The target is a protein adenylyltransferase: MPFGIDASKNKLEDFCRRWKIREMSLFGSALRDDFTPESDIDILVSFFEDARWSLFDWVDMIEELKEITGREVDLVEQESLRNPFRRRTILANREIIYAATRS

The starting nanobody, numbered sequentially like the target: QVQLQESGGGLVQAGGSLRLSCAASGYGLIVLDAGWYRQAPGKEREFVAAIDPDGSTDYADSVKGRFTISRDNAKNTVYLQMNSLKPEDTAVYYCAAIIFVDGSRLYWGQGTQVTVSS

Predicted structure:
């Protein structure tokens, strides 16, 4: 279960809207039984097609997510997952925590 | 697996030059956006320079005209040419890069010390 994520829901929704995120999910260690309050969070994001983020933007996104979650964050872009086995496993075992409501 | 390794730091006299290198190592990786941050003792880490995959660059105002960022994609290496160095450029310089392997992620190097003596 995502630790503390419910308490940060409004901040995460605002974050996702501002950063043009279509979908945000937890995966990897965040969903394991041995997850603790001190564990890093693996976050998977899918951006809208018009998002163009520089190195500076990625650094800012990760720092903001660290403030929202209170944890170290490993941020991965979903569309950049190209290994079909790994991609299928990650997507099958992720927990979606934000999805944009627009079609 | 994926590692960024900085090199080229050291001690230099004011007015001198240094060239920092940041080599990315790993199988099947592509370096996308990359750049340099620096942190002086007791100060916050600050942006220095960045370069995108198309070669477009951006610089902090404090280094414009003195520093030049470049890249060699065949070597997965990013360079920072630092000219006309000043004592206030003294800091640990960190390489940062968005690296595509299977999933794009932000990576940081361990840092290299640059010391500029007056």
């Amino acid at each position: 279960m995502p630790f503390g994520i419910d308490a940060s829901k409004n901040k995460l929704e605002d974050f996702c809207r501002r950063w043009k995120i279509r979908e945000m999910s937890l995966f990897g260690s965040a969903l394991r039984d041995d997850f603790t309050p001190e564990s890093d969070i693996d976050i998977l994001v899918s951006f809208f097609e018009d998002a163009r983020w520089s190195l500076f933007d990625w650094v800012d996104m990760i720092e903001e997510l660290k403030e929202i979650t209170g944890r170290e964050v490993d941020l991965v872009e979903q569309e950049s997952l190209r290994n079909p086995f790994r991609r299928r496993t990650i997507l099958a075992n992720r927990e979606i925590i934000y999805a944009a409501t627009r079609s | 697996q994926v590692q960024l390794q900085e090199s080229g730091g050291g001690l230099v006299q004011a007015g001198g030059s240094l060239r920092l290198s940041c080599a990315a190592s790993g199988y099947g990786l592509i370096v996308l956006d990359a750049g340099w941050y620096r942190q002086a003792p007791g100060k916050e880490r600050e942006f220095v320079a960045a370069i995108d995959p198309d070669g477009s660059t951006d610089y902090a105002d404090s280094v414009k005209g003195r520093f030049t960022i470049s890249r060699d994609n065949a070597k997965n290496t990013v360079y920072l040419q630092m000219n006309s160095l000043k004592p206030e450029d003294t800091a640990v310089y960190y390489c940062a890069a968005i690296i595509f392997v299977d999933g794009s992620r932000l990576y940081w190097g361990q840092g290299t010390q640059v010391t500029v003596s007056s």

All structures and binding effects here are model predictions, not experimental measurements.

## Design 1: positions 35 and 97

With p.Gly35Val in CDR1 and p.Ala97Tyr in CDR3, computed binding went down sharply. Both original residues only grazed target Leu55, and the variant could not be placed reliably. Larger side chains may have crowded this spot, although either substitution could have been responsible. The starting nanobody remained the parent.

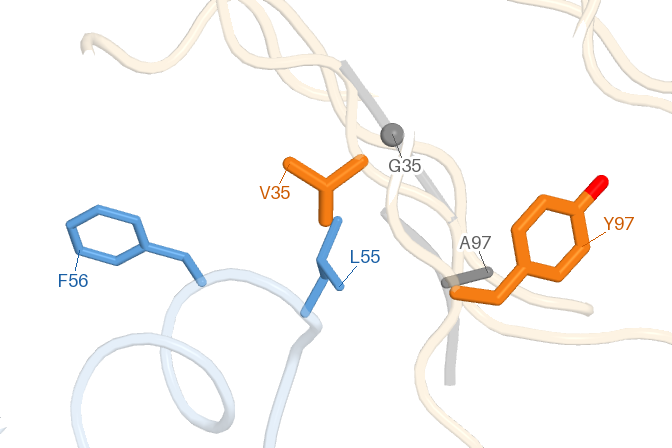
Substitutions p.Gly35Val and p.Ala97Tyr overlaid on the parent's pose near target Leu55 and Phe56, with old side chains gray, new ones orange and target residues blue. The close-ups each come from a single predicted structure, whose polar contacts are dashed; a bond that most other predictions lack is treated as absent in the text.

## Design 2: positions 58 and 101

Pairing p.Asp58Glu in CDR2 with p.Val101Asp in CDR3 sent computed binding up. Neither position touched the target consistently before or after, so the contacts did not explain the gain. This design became the parent.

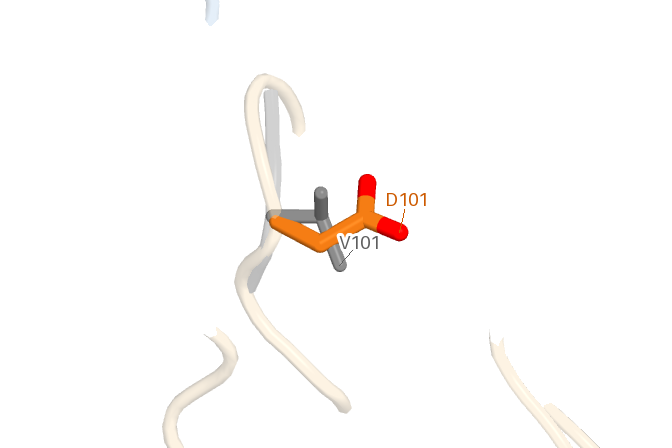
Substitution p.Val101Asp, with no target residue near enough to draw.

## Design 3: positions 103 and 106

After p.Gly103Pro and p.Leu106Gly, both in CDR3, computed binding went down steeply. Gly103 had hydrogen-bonded to target Ser80, backbone to backbone, while Leu106 lay against target Val59 and Ile62. Proline restricts the backbone and glycine removes a hydrophobic side chain, so either might explain why no dependable pose emerged. Both were discarded.

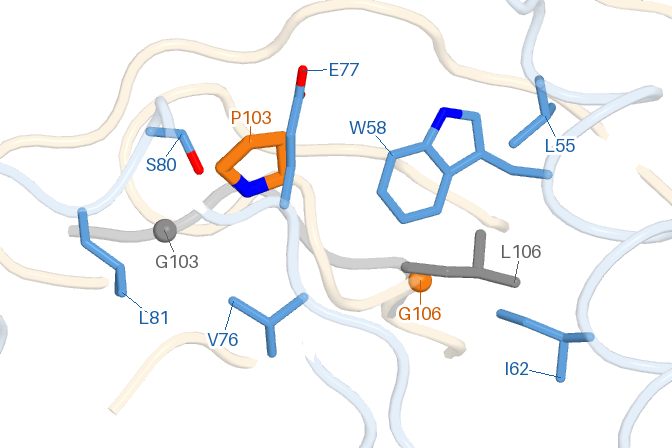
Substitutions p.Gly103Pro and p.Leu106Gly overlaid on the parent's pose, near target Trp58, Ile62 and Ser80.

## Design 4: position 100

Computed binding went up with p.Phe100Leu in CDR3. Leucine rested against target Ser80 and Arg82, as phenylalanine had. The partners were unchanged, but a smaller, more flexible side chain perhaps fitted them more comfortably. The substitution was carried forward.

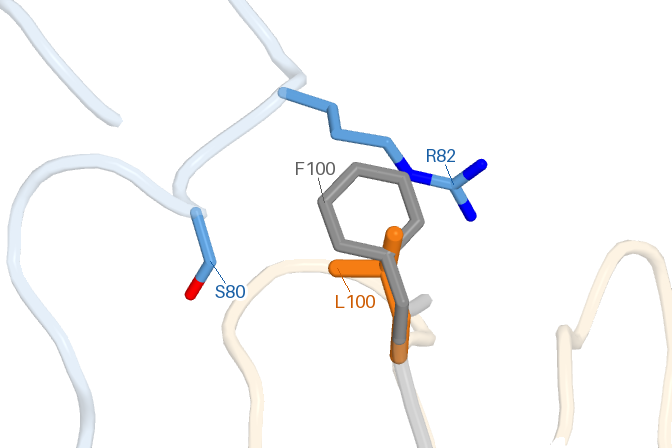
Substitution p.Phe100Leu beside target Ser80 and Arg82.

## Design 5: positions 35 and 52

Combining p.Gly35Ile with p.Asp52Glu in CDR2 drove computed binding far down, and the parent stood. The binder's Asp52 had formed a salt bridge with the target's Arg52, but the variant had no trustworthy pose to compare. Glutamate preserves the charge, so I suspected bulk at position 35, next to target Leu55, more than the longer acid.

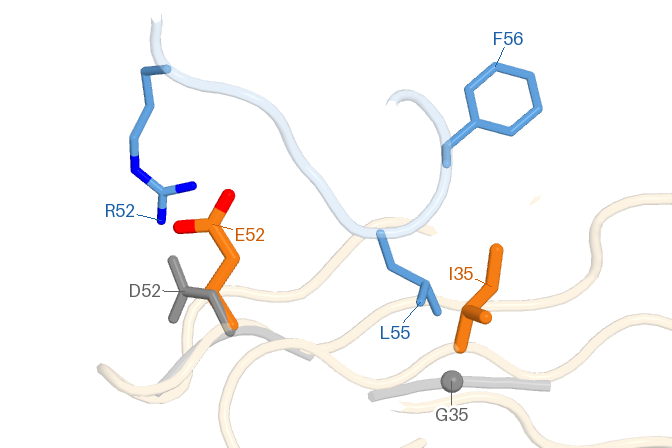
Substitutions p.Gly35Ile and p.Asp52Glu overlaid on the parent's pose, near target Arg52, Leu55 and Phe56.

## Design 6: positions 28 and 104

With p.Gly28Ser in CDR1 and p.Ser104Ile in CDR3, computed binding went up, giving a new parent. Position 28 kept its backbone hydrogen bond to target Arg82. Isoleucine gave up serine's side-chain hydrogen bond to target Ser80 but retained the backbone one. It also nestled against target Trp58, Glu77 and Ser80 and bonded to the Glu77 backbone. These additions offered a plausible explanation, though the substitutions were not separated.

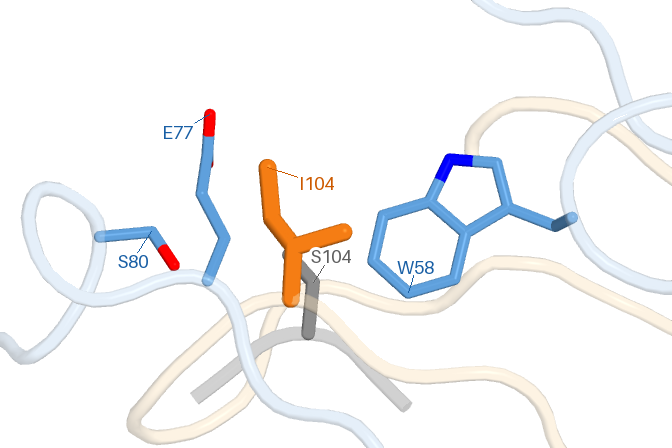
Substitution p.Ser104Ile among target Trp58, Glu77 and Ser80.

## Design 7: positions 35 and 98

Introducing p.Gly35Ala with p.Ile98Leu in CDR3 left computed binding essentially level. Alanine met target Leu55 more fully than glycine had, and Leu98 preserved isoleucine's contacts with target Leu55 and Trp58. The binder's Leu106 also reached Leu55, as did its Tyr37, which left target Val59. Position 35 apparently had room for a methyl group. The parent was retained.

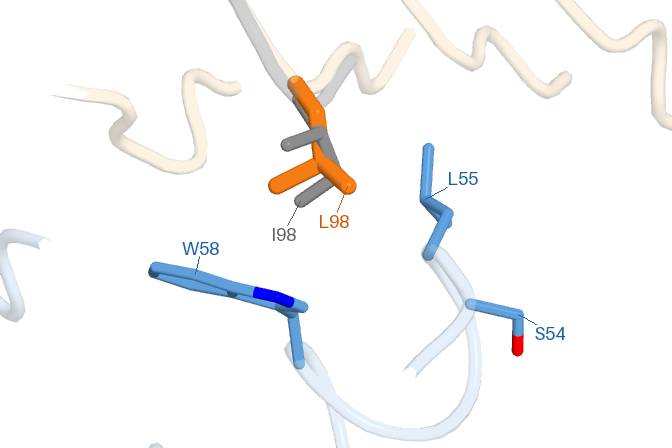
Substitution p.Ile98Leu near target Ser54, Leu55 and Trp58.

## Design 8: positions 96 and 103

The CDR3 pair p.Ala96Ser and p.Gly103Lys took computed binding down markedly and was dropped. Serine largely lost alanine's hydrophobic contact with target Leu55. Lysine reached target Val76 and Leu81, but forfeited the backbone bond to target Ser80 and brought positive charge near target Arg86. Neighboring Asp102 in the binder rearranged its hydrogen bonds, losing one to Arg86. The new packing seemed insufficient to offset these costs.

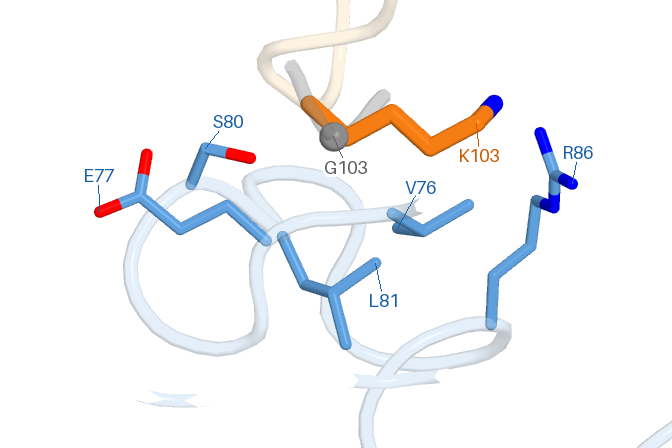
Substitution p.Gly103Lys near target Val76, Ser80, Leu81 and Arg86.

## Design 9: positions 103 and 106

For p.Gly103Trp with p.Leu106Ile, computed binding went down heavily, leaving the parent in place. No credible pose remained to compare with Gly103's bond to target Ser80 or Leu106's fit against target Trp58, Val59 and Ile62. The loop may need glycine's backbone freedom, though isoleucine's different branching could also have mattered.

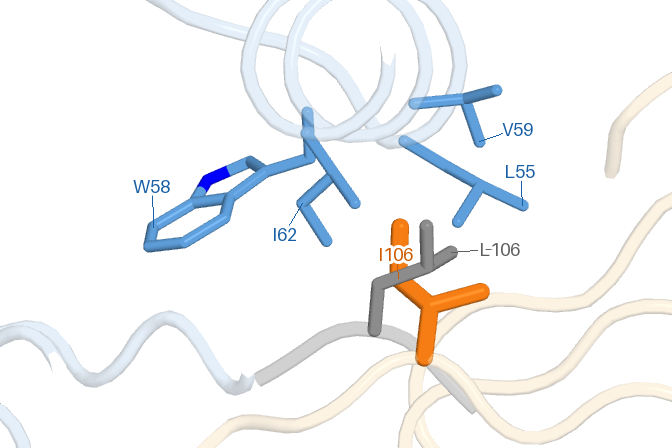
Substitution p.Leu106Ile near target Leu55, Trp58, Val59 and Ile62.

## Design 10: position 104

On its own, p.Ile104Thr barely moved computed binding and was not adopted. Threonine kept the contact with target Trp58 and the backbone bonds to target Glu77 and Ser80. It traded packing against those latter residues for a side-chain hydrogen bond to Ser80. Isoleucine and threonine both branch at the beta carbon, which favors an extended backbone, so shape may have counted for more than hydrophobicity.

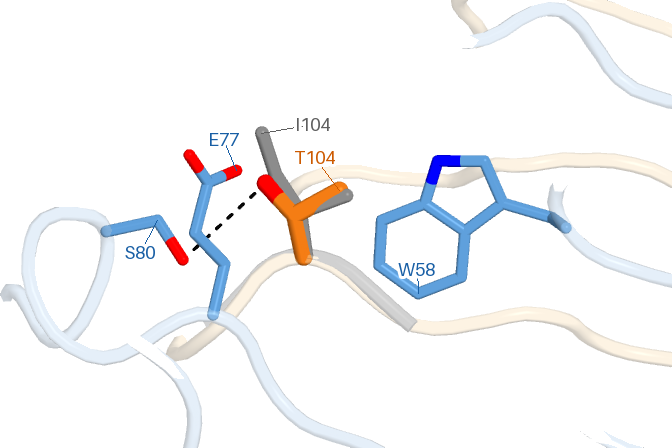
Substitution p.Ile104Thr beside target Trp58, Glu77 and Ser80.

## Design 11: positions 96 and 106

When p.Ala96Thr accompanied p.Leu106Val, computed binding went down by a wide margin, and the pose became uncertain. Threonine added bulk and polarity where alanine had met target Leu55, while valine shortened the side chain facing target Trp58, Val59 and Ile62. Either could have spoiled the fit to this hydrophobic helix. Neither was kept.

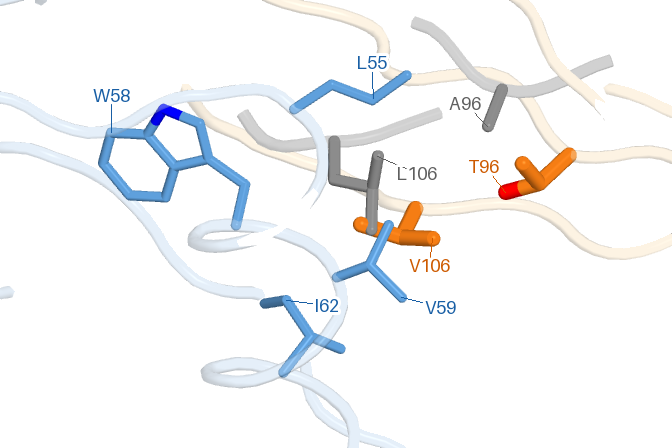
Substitutions p.Ala96Thr and p.Leu106Val near target Leu55, Trp58, Val59 and Ile62.

## Design 12: positions 97 and 102

Computed binding went down sharply with p.Ala97Ser and p.Asp102Pro, both in CDR3. Position 97 still only brushed target Leu55. Proline touched target Arg86 but lost aspartate's salt bridge to it, along with hydrogen bonds to target Arg82, Asn83 and Arg86. Backbone bonds from binder Asp101 to Arg82 and binder Gly103 to target Ser80 also vanished. Losing this network was the likelier cause, and the parent stayed.

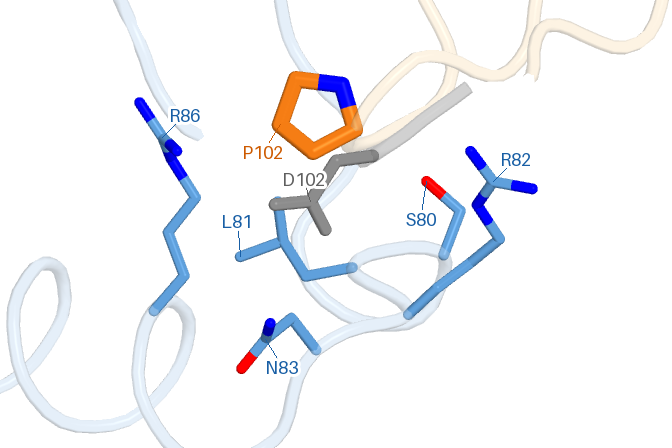
Substitution p.Asp102Pro near target Arg82, Asn83 and Arg86.

## Design 13: positions 28 and 104

Together, p.Ser28Gln and p.Ile104Pro sent computed binding far down and were set aside. The variant could not be positioned with any certainty. Ser28 had bonded to target Arg82 through its backbone, which glutamine could in principle also do. Proline lacks an amide hydrogen and may have broken Ile104's backbone bonding with target Glu77 and Ser80.

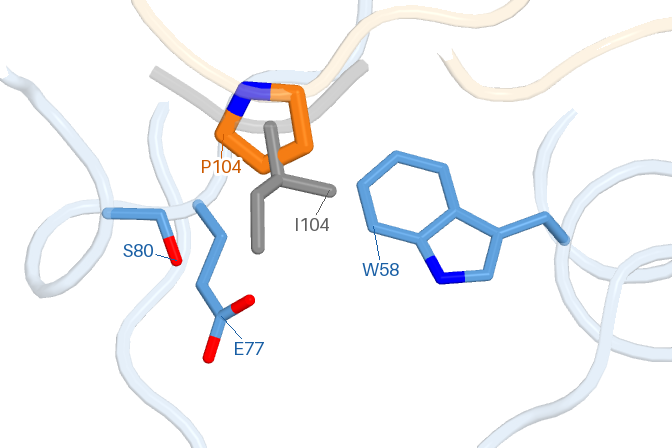
Substitution p.Ile104Pro near target Trp58, Glu77 and Ser80.

## Design 14: position 98

Tested alone, p.Ile98Leu left computed binding about where it was. Leucine again covered target Leu55 and Trp58, suggesting that either aliphatic shape suited them. Binder Ser28 and Asp101 lost their backbone bonds to target Arg82 without evident cost. Ile98 was retained.

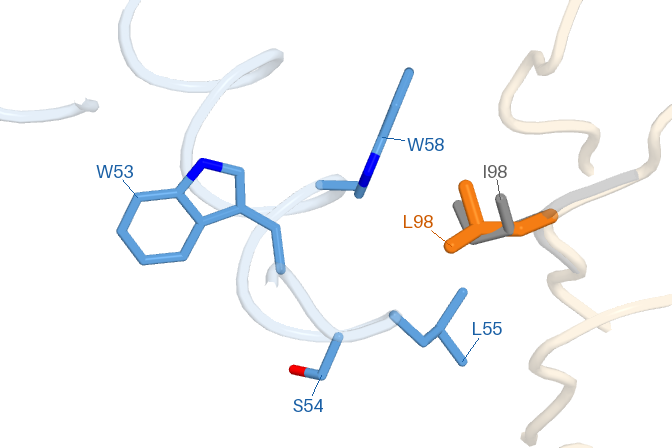
Substitution p.Ile98Leu near target Trp53, Ser54, Leu55 and Trp58.

## Design 15: positions 28 and 35

With p.Ser28Asp and p.Gly35Arg, computed binding went down steeply, and the parent was unchanged. No reliable pose showed whether position 28 still reached target Arg82. Arginine put a long, charged side chain where glycine had skimmed target Leu55, so the result fitted a size limit at position 35, without clearing the aspartate.

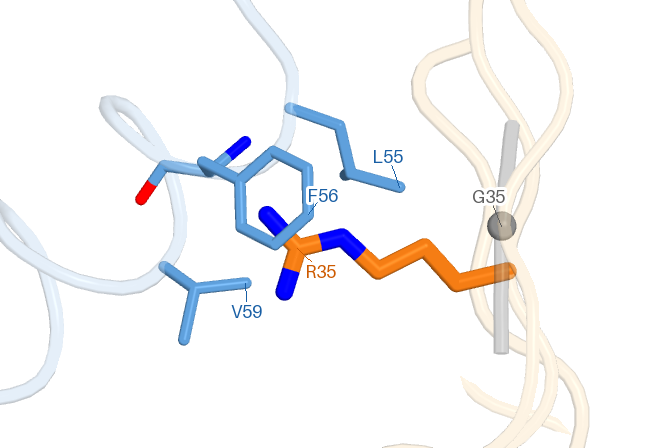
Substitution p.Gly35Arg near target Leu55, Phe56 and Val59.

## Design 16: positions 100 and 106

The combination of p.Leu100Phe and p.Leu106Ile brought computed binding down greatly and was not kept. Phenylalanine still lay against target Ser80 and Arg82, but reversed the gain of design 4. Isoleucine held target Val59 and Ile62 while exchanging target Trp58 for Leu55. Leucine's reach toward Trp58 may have mattered, although its share of the loss was unresolved.

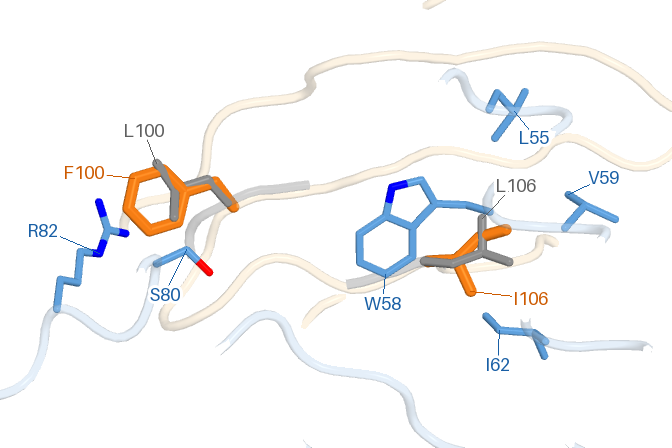
Substitutions p.Leu100Phe and p.Leu106Ile near target Leu55, Trp58, Val59, Ile62, Ser80 and Arg82.

## What the predictions favored

Design 6 was the best overall, carrying p.Gly28Ser, p.Asp58Glu, p.Phe100Leu, p.Val101Asp and p.Ser104Ile. Its interface was confidently modelled, and its computed binding was far above that of the start.

Its sequence was: QVQLQESGGGLVQAGGSLRLSCAASGYSLIVLDAGWYRQAPGKEREFVAAIDPDGSTEYADSVKGRFTISRDNAKNTVYLQMNSLKPEDTAVYYCAAIILDDGIRLYWGQGTQVTVSS

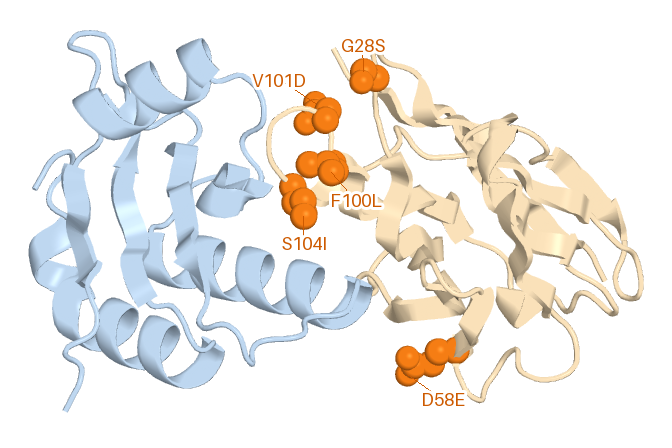
The final complex, with the target pale blue, the binder pale orange and side chains differing from the start as orange spheres.

Against the target's helix of Leu55, Trp58, Val59 and Ile62, the predictions favored closely fitted hydrophobic residues: Ala96, isoleucine or leucine at 98, and Leu106, supported by framework Tyr37 and Trp108. Position 35 appeared to accept only glycine or alanine.

Along the target's stretch from Asp74 to Arg86, they favored leucine over phenylalanine at 100, Asp102 opposite Arg86, Gly103 bonded to Ser80, and isoleucine or threonine at 104. Binder Arg105 supplied a salt bridge to Asp74 but was never varied.

The changes to avoid, all inferred from paired substitutions, were bulk at 35, polar residues at 96, proline from 102 to 104, and any replacement of Gly103 or Leu106.